Our starting design was an antibody Fv that sat across several loops and a strand of its target, a cupin from Dactylosporangium.

The target's sequence: MRRIDATLTDLPNDSRLTGSVSGLHLAPPEDPQLHAYVVSFDAGGRTAWHAHERGQLLICTDGFGYVGTRDGHLIELKSGVSVWTDPGEEHWHGAGPQSTMTHVAVQTETPGSDSVRWLEPVASNPWDVQR

The starting Fv: VH: DVQLQESGPSLVKPSQTLSLTCSVTGDSVKRGAWSWIRKFPGNRLEYMGFVAGSGYADYNPSLKSRISITRDTSKNQYYLDLNSVTTEDTATYYCANFNLDYWGQGTLVTVSA VL: DIVLTQSPATLSVTPGNSVSLSCRASQSVSKNLHWYQQKSHESPRLLIKYASKLASGIPSRFSGSGSGTDFTLSINSVETEDFGMYFCQQDYSKPLTFGGGTKLEIK

Folding the sequences together gives this model.
Amino acid sequence: MRRIDATLTDLPNDSRLTGSVSGLHLAPPEDPQLHAYVVSFDAGGRTAWHAHERGQLLICTDGFGYVGTRDGHLIELKSGVSVWTDPGEEHWHGAGPQSTMTHVAVQTETPGSDSVRWLEPVASNPWDVQR
Amino acid sequence: DVQLQESGPSLVKPSQTLSLTCSVTGDSVKRGAWSWIRKFPGNRLEYMGFVAGSGYADYNPSLKSRISITRDTSKNQYYLDLNSVTTEDTATYYCANFNLDYWGQGTLVTVSA
Amino acid sequence: DIVLTQSPATLSVTPGNSVSLSCRASQSVSKNLHWYQQKSHESPRLLIKYASKLASGIPSRFSGSGSGTDFTLSINSVETEDFGMYFCQQDYSKPLTFGGGTKLEIK
């Protein structure tokens, strides 16, 4: 048993992320299939659209944000809220326009596969689906 | 290692339903998403759609009115049903994982009277 | 649907020489362009993901480049086991589509 002592670091600004995002990989080095990340989004920060082959568990630990799917469905994230996205389900997640948001992401991967399909960036104001 | 194996009839009559099974070994259908792809004569490949272990599915819009992809997690299998087939549906049918890393051997299905 | 156009349709090469295969998309697919090899009587095999990422277990003589609409698969020093069909595939926009293929054959 050991404590994981690491700090969040800024993630590269590429086509997979919009805005300022920082992260930390929590994966135990002994299990190549288990992946866990702490991800912190500044206000308006968000992922691109993406899908996980084996699904993804999101656990919000701080702040306020959203998870959205292609049909316009949104689930609000705040401390203690957990969301499961199904295998193959296209989604995005990130902070709201005026809040930071931190979540843990947990997923498994098939050995030898980079098991995420990354798609286009999410347009501005994705939280405005009913206006 | 993960292995996928297609099975089903090699000959189907026009207007019938084409039904195929994919058997998965080395992984659990329950934990992933699983695809069907077909290859027509002349080497044209077409992605047909997928099903997740949960039953969530998504299909190529061109097939949406006549395709169903389902699974049976207790048998570790998933299935393709294609309704109202014509000779244009003659192809080699492949099962594969969601990311198309692992493919079955393929099975030729001929649609003819 | 996004159309992927591969050229040339057939490419004859002497083993040991290098080749490049082209894939052109009808609209931008960003880097969501993947390459597969299919030999006679075999299933497709993933070579390159996201335009340039070599798949696990694929020899380093294979490489990929491009973004947007124009993509290239390169094979340095072709070996006899490399002959067969090569397909590009995009997953940027539904439906997922494949190119028509390039046949690599012995000269």

All structures and outcomes here were computed, and none was confirmed by experiment. Numbering runs sequentially along each chain.

At the centre, heavy-chain F98 nestled among target A51, E53, G88 and R117, while its neighbours hydrogen-bonded to E53. CDR-H2 covered the target loop from D86 to E89. The light chain followed the target strand from V116 to E120, where light-chain D91 formed a salt bridge with R117. Each design was made from the best so far, which I'll call the reference.

We began with heavy-chain S54->K in CDR-H2, where the serine had only grazed target D86. Predicted affinity was lower, so the reference stayed. The lysine formed a salt bridge with D86, but other contacts vanished, including those from heavy-chain N99 to target E53 and from light-chain D91 to target R117. Those central losses probably outweighed the gain.

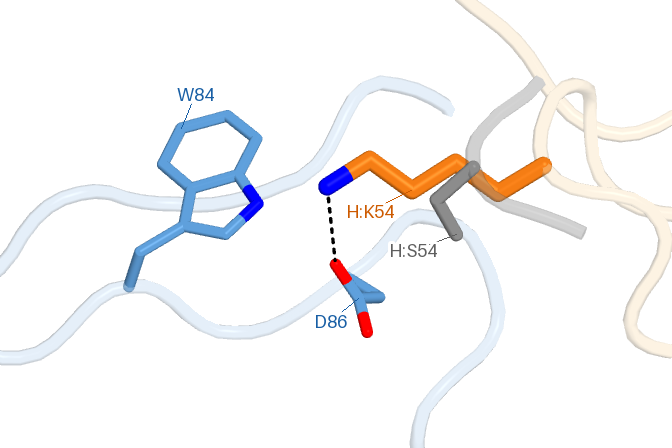
Heavy-chain S54->K beside target W84 and D86, with the old side chain gray, the new one orange and target residues blue. Only one of the repeated predictions is pictured each time, with dashes for its possible hydrogen bonds; a bond that most other predictions lack is treated as absent in the text.

Light-chain K94->Y replaced a CDR-L3 lysine in faint contact with target E90. This design underperformed badly in silico and could not be placed reliably on the target. A positive charge near that glutamate may have mattered more than the faint contact suggested.

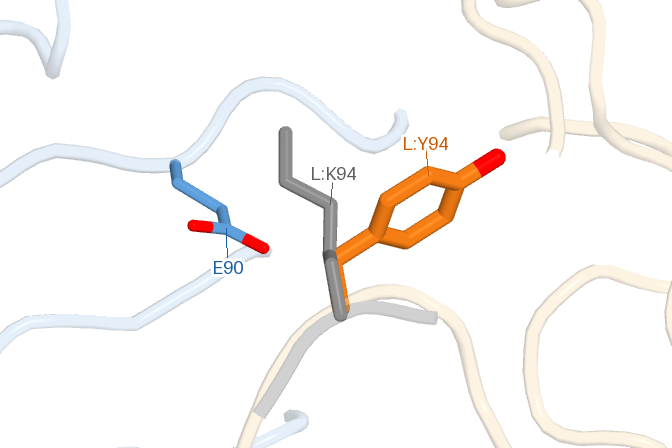
Light-chain K94->Y near target E90, overlaid on the reference pose.

Next came heavy-chain D27->G, R31->P and A52->F, with light-chain L96->I. The aspartate had paired with target R54, and the arginine had sat near that same positive charge. The alanine had rested on target P87, and the leucine on R117. The modelled interface deteriorated sharply, leaving no trustworthy pose. Glycine and proline might have reshaped CDR-H1, or phenylalanine crowded P87, but the effects could not be separated.

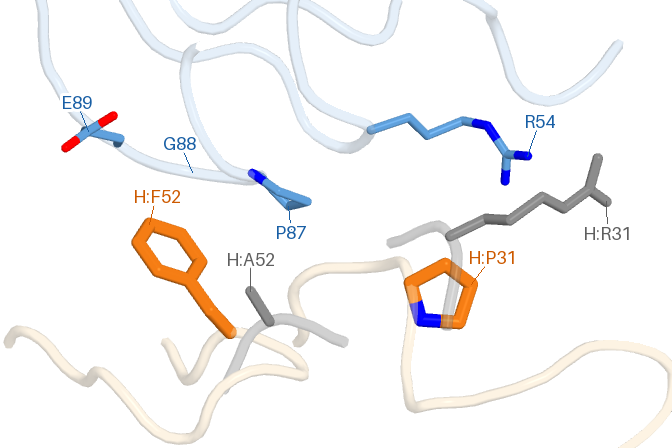
Heavy-chain R31->P and A52->F with target R54, P87, G88 and E89.

Another design combined heavy-chain G32->T, A52->I, N99->E and Y102->L. On the target, the glycine had brushed E53, R54 and P87, the alanine had touched P87, and the asparagine had hydrogen-bonded to E53. The tyrosine had lain against T110 and bonded to the backbone of P111. The combination was predicted to be very damaging, and its placement was uncertain. One plausible cause was repulsion between the new glutamate and target E53.

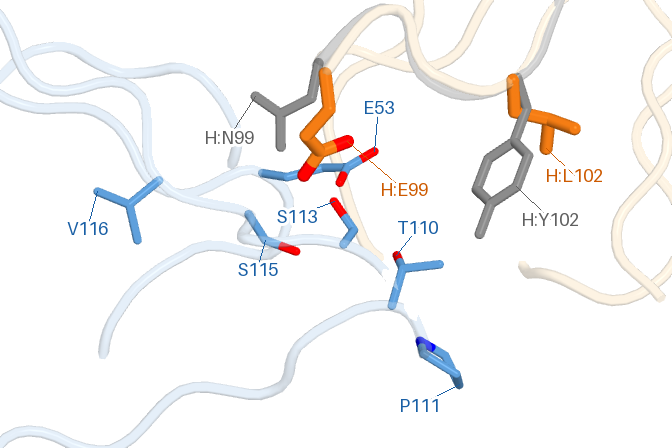
Heavy-chain N99->E and Y102->L on the reference pose, with target E53, T110 and P111.

Heavy-chain F98->I changed only the CDR-H3 ring lying among target A51, E53, G88 and R117. Predicted affinity was far lower, and no dependable pose emerged. Isoleucine is hydrophobic too, so this site probably needed the size and flat face of the ring.

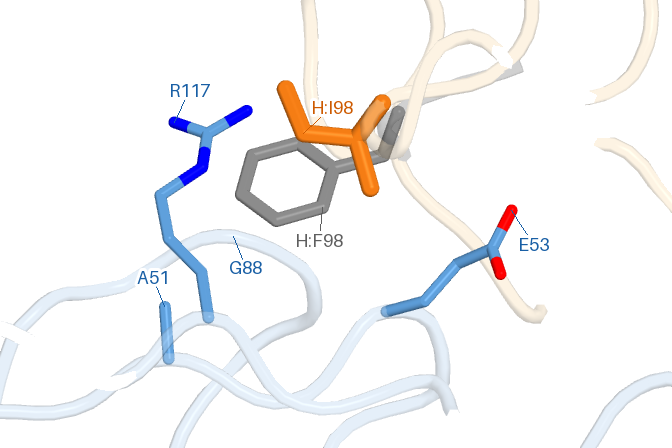
Heavy-chain F98->I among target A51, E53, G88 and R117, overlaid on the reference pose.

Then came heavy-chain G32->F, F50->Y, Y56->V and N99->I. The glycine had skimmed target E53, R54 and P87, and the phenylalanine had covered G88. The tyrosine had leaned on D86 and E89, while the asparagine had bonded to E53. In silico, the design greatly underperformed. With its position unresolved, I can only suggest that a ring was too bulky for the glycine's place, or that valine left the target loop uncovered.

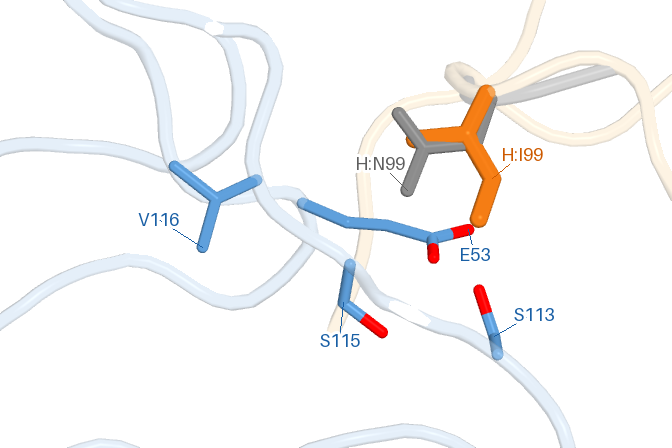
Heavy-chain N99->I on the reference pose, with target E53, S113, S115 and V116.

In CDR-L2, light-chain Y50->R replaced a tyrosine that had hydrogen-bonded to the backbone of target V116. Predicted affinity was higher, and this became the reference. Yet that bond was gone, and the arginine sat near another positive charge, target R16. The contacts did not explain the gain.

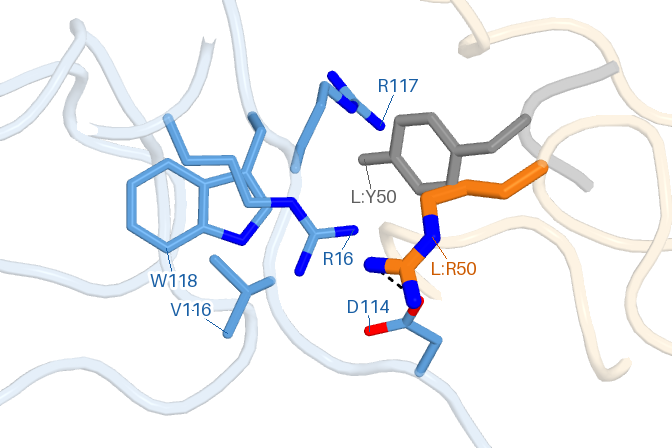
Light-chain Y50->R with target R16, D114 and V116.

On that background came heavy-chain D27->Q, N99->F and D101->T. The first aspartate had paired with target R54, and the asparagine had bonded to E53 and the backbone of D114. The second aspartate had bonded to target S113 while lying near the negative E53. The modelled interface improved, and all three changes were carried forward.

The phenylalanine now spread over target E53 and the stretch from D114 to R117. The threonine kept the bond to S113 and packed against it, while the glutamine made only glancing contact with R54 and T110. Heavy-chain N97 and light-chain K49 also gained hydrogen bonds to target S113. A broad nonpolar ring and less repulsion near E53 probably helped, though neither was tested alone.

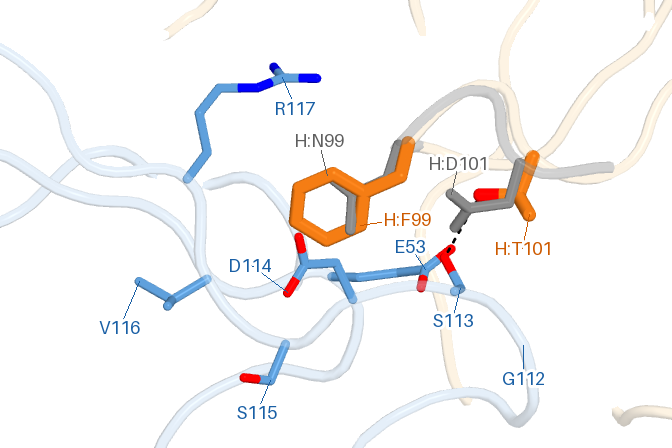
Heavy-chain N99->F and D101->T with target E53 and G112 through R117.

Heavy-chain R31->M, F50->W, A52->S and T101->S followed. The old residues had sat by target R54, G88, P87 and S113, respectively, the threonine making a hydrogen bond. This design underperformed in silico and was set aside. The methionine touched target W84 and made a backbone hydrogen bond with R54, and the other replacements kept their partners. However, heavy-chain S54 lost its bond to target D86, and heavy-chain Y56 came away from D86 and E89. Loosening that acidic loop may have cost more than was gained elsewhere.

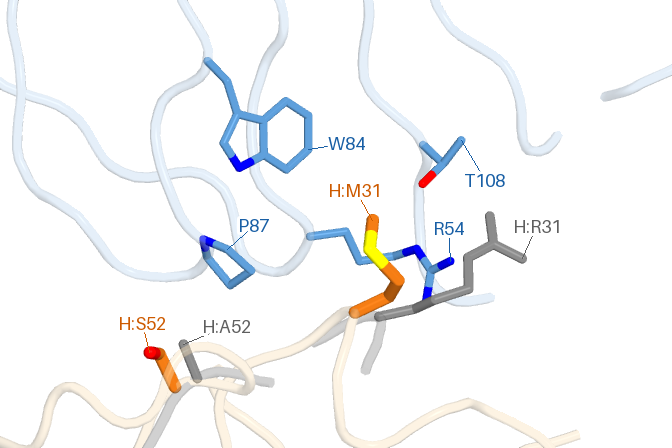
Heavy-chain R31->M and A52->S with target R54, W84 and P87.

The next design joined heavy-chain R31->Q and G32->D to light-chain N32->H and D91->R. The heavy-chain pair had lain near target R54, the glycine also grazing E53 and P87. The asparagine had bonded to the backbone of target W118, and the aspartate had paired with R117. Predicted affinity fell steeply, with no credible arrangement for the complex. Turning the partner of R117 positive was a likely culprit, although the other changes could have contributed.

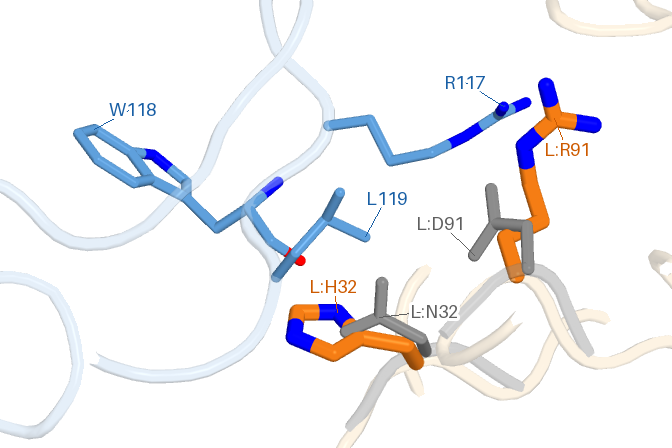
Light-chain N32->H and D91->R on the reference pose, with target R117, W118 and L119.

Heavy-chain G32->V, A52->F, N97->H and T101->Y each enlarged a side chain. The glycine and alanine had bordered target P87, the asparagine had bonded to E53 and S113, and the threonine to S113. Together they were predicted to be severely damaging, and the Fv found no clear position. These close-fitting sites perhaps lacked room for so much bulk.

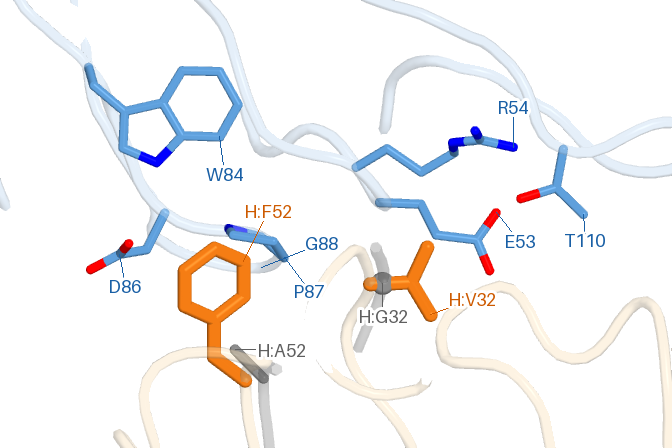
Heavy-chain A52->F and G32->V on the reference pose, with target E53, R54, P87 and G88.

Heavy-chain F99->H and Y102->F came with light-chain N32->K and Y92->Q. The phenylalanine had covered target E53 and D114 through R117, and the heavy-chain tyrosine had bonded to the backbone of P111. The light-chain pair had held the target strand from W118 to E120. The modelled interface deteriorated greatly, and new contacts could not be read with confidence. Smaller, more polar replacements for two aromatic residues, along with a missing tyrosine hydroxyl, may have weakened several sites at once.

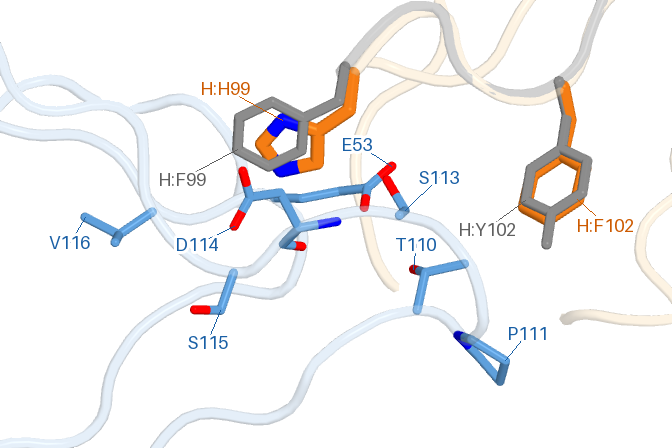
Heavy-chain F99->H and Y102->F on the reference pose, with target E53, P111 and D114 through V116.

We turned next to heavy-chain S28->L and R31->S, with light-chain R50->L. The serine had lacked a regular partner, and the heavy-chain arginine had remained near target R54. The light-chain arginine had by now formed a salt bridge with target D114. The changes were predicted to be tolerated, with about the same result as the reference, which was kept. Neither leucine engaged the target consistently, the new serine merely brushed it, and heavy-chain Q27 gained a bond to target T110. The salt bridge seemed dispensable, unless the other changes compensated for its loss.

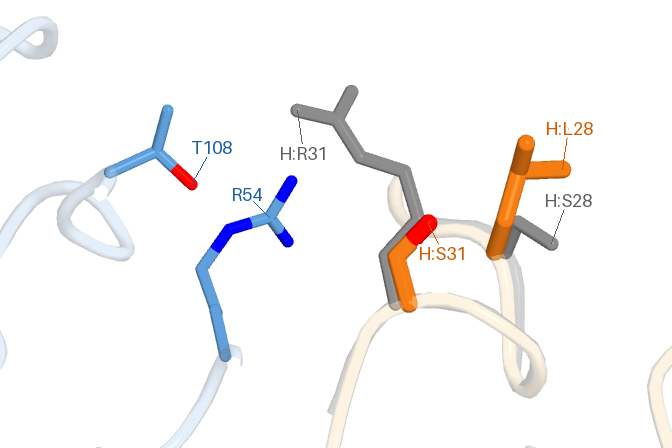
Heavy-chain R31->S and S28->L with target R54 and T108.

Heavy-chain R31->S appeared again, with heavy-chain A52->N and Y56->K and light-chain S30->D. The arginine had faced target R54, the alanine had touched P87, and the tyrosine had rested on D86 and E89. The light-chain serine had made no lasting contact. This design outperformed the reference in silico and replaced it.

The new serine hydrogen-bonded to target R54, and the asparagine bonded to the backbone of P87 while still packing there. The lysine formed a salt bridge with target D86, and the aspartate bonded to S15. Elsewhere, light-chain K94 paired with target E90 and heavy-chain Q27 bonded to T110, although heavy-chain S54 lost its bond to D86. Better matching of charges and polar groups around the rim was the likely reason, with no single change shown to be responsible.

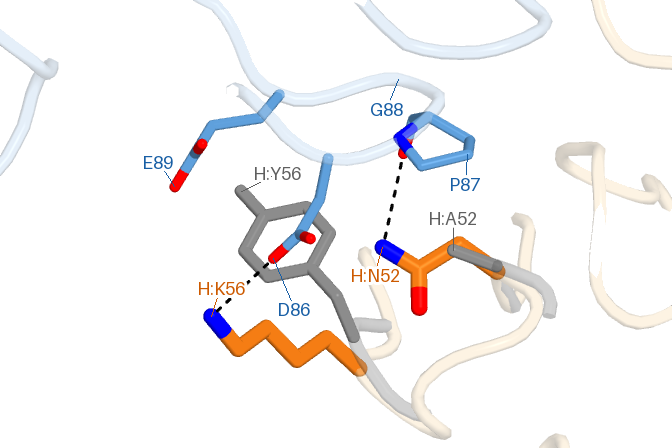
Heavy-chain Y56->K and A52->N with target D86, P87, G88 and E89.

Back in CDR-H3, heavy-chain N97->P, F98->M and T101->N altered the residues bonding to target E53 and S113, along with the ring between E53 and R117. Predicted affinity was much lower, and the changes were dropped. Proline scarcely reached E53, and methionine kept only its packing on G88 and a backbone bond with R117. The new asparagine still bonded to S113, but CDR-H1 lost hydrogen bonds to target E53, R54 and T110. Releasing E53 probably unsettled that neighbouring loop as well.

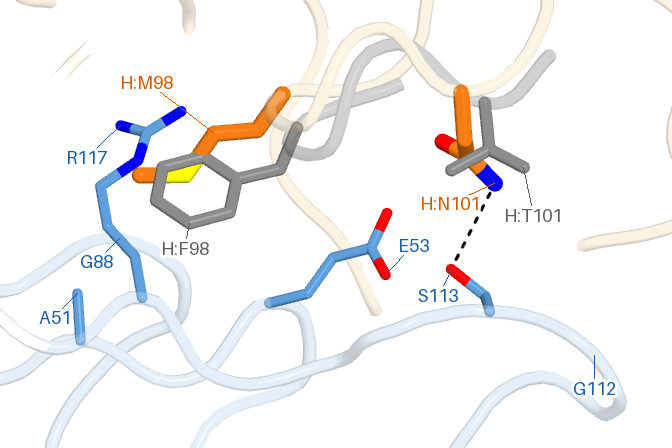
Heavy-chain F98->M and T101->N with target A51, E53, G88, S113 and R117.

The best design overall carried heavy-chain D27->Q, R31->S, A52->N, Y56->K, N99->F and D101->T, with light-chain S30->D and Y50->R. It far outperformed the start in silico, and its interface was predicted with confidence.

Its sequence: VH: DVQLQESGPSLVKPSQTLSLTCSVTGQSVKSGAWSWIRKFPGNRLEYMGFVNGSGKADYNPSLKSRISITRDTSKNQYYLDLNSVTTEDTATYYCANFFLTYWGQGTLVTVSA VL: DIVLTQSPATLSVTPGNSVSLSCRASQSVDKNLHWYQQKSHESPRLLIKRASKLASGIPSRFSGSGSGTDFTLSINSVETEDFGMYFCQQDYSKPLTFGGGTKLEIK

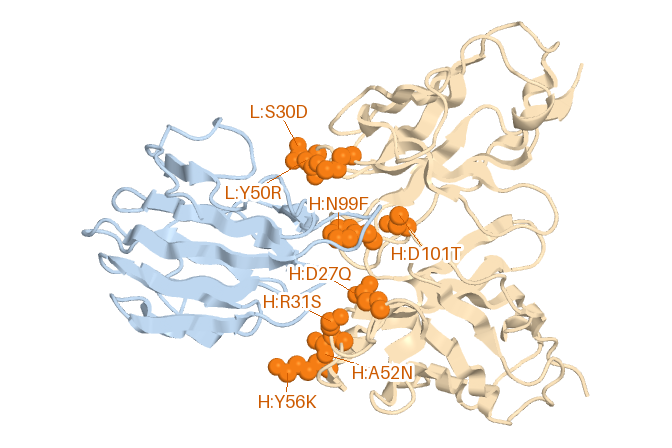
The final complex, with the target pale blue, the binder pale orange and side chains that differ from the start as orange spheres.

So what did this target want? At the centre, the predictions favored phenylalanines at heavy-chain 98 and 99 against target E53 and R117, flanked by compact, neutral hydrogen-bonding residues at heavy-chain 97 and 101. Around them, they favored complementary charges: light-chain D91 for target R117, light-chain K94 for target E90, and heavy-chain K56 for target D86. Serine at heavy-chain 31 and asparagine at heavy-chain 52 suited target R54 and P87, while heavy-chain Y102 and light-chain N32 and Y92 held the edges.

The clearest predicted warnings, from single changes, were against isoleucine at heavy-chain 98 and tyrosine at light-chain 94. Combined changes also argued, less directly, against replacing heavy-chain G32, putting large hydrophobic residues at heavy-chain 52, or setting like charges beside target E53 or R117. And lysine at heavy-chain 54 suggested that a new salt bridge was a poor trade when central contacts were lost with it.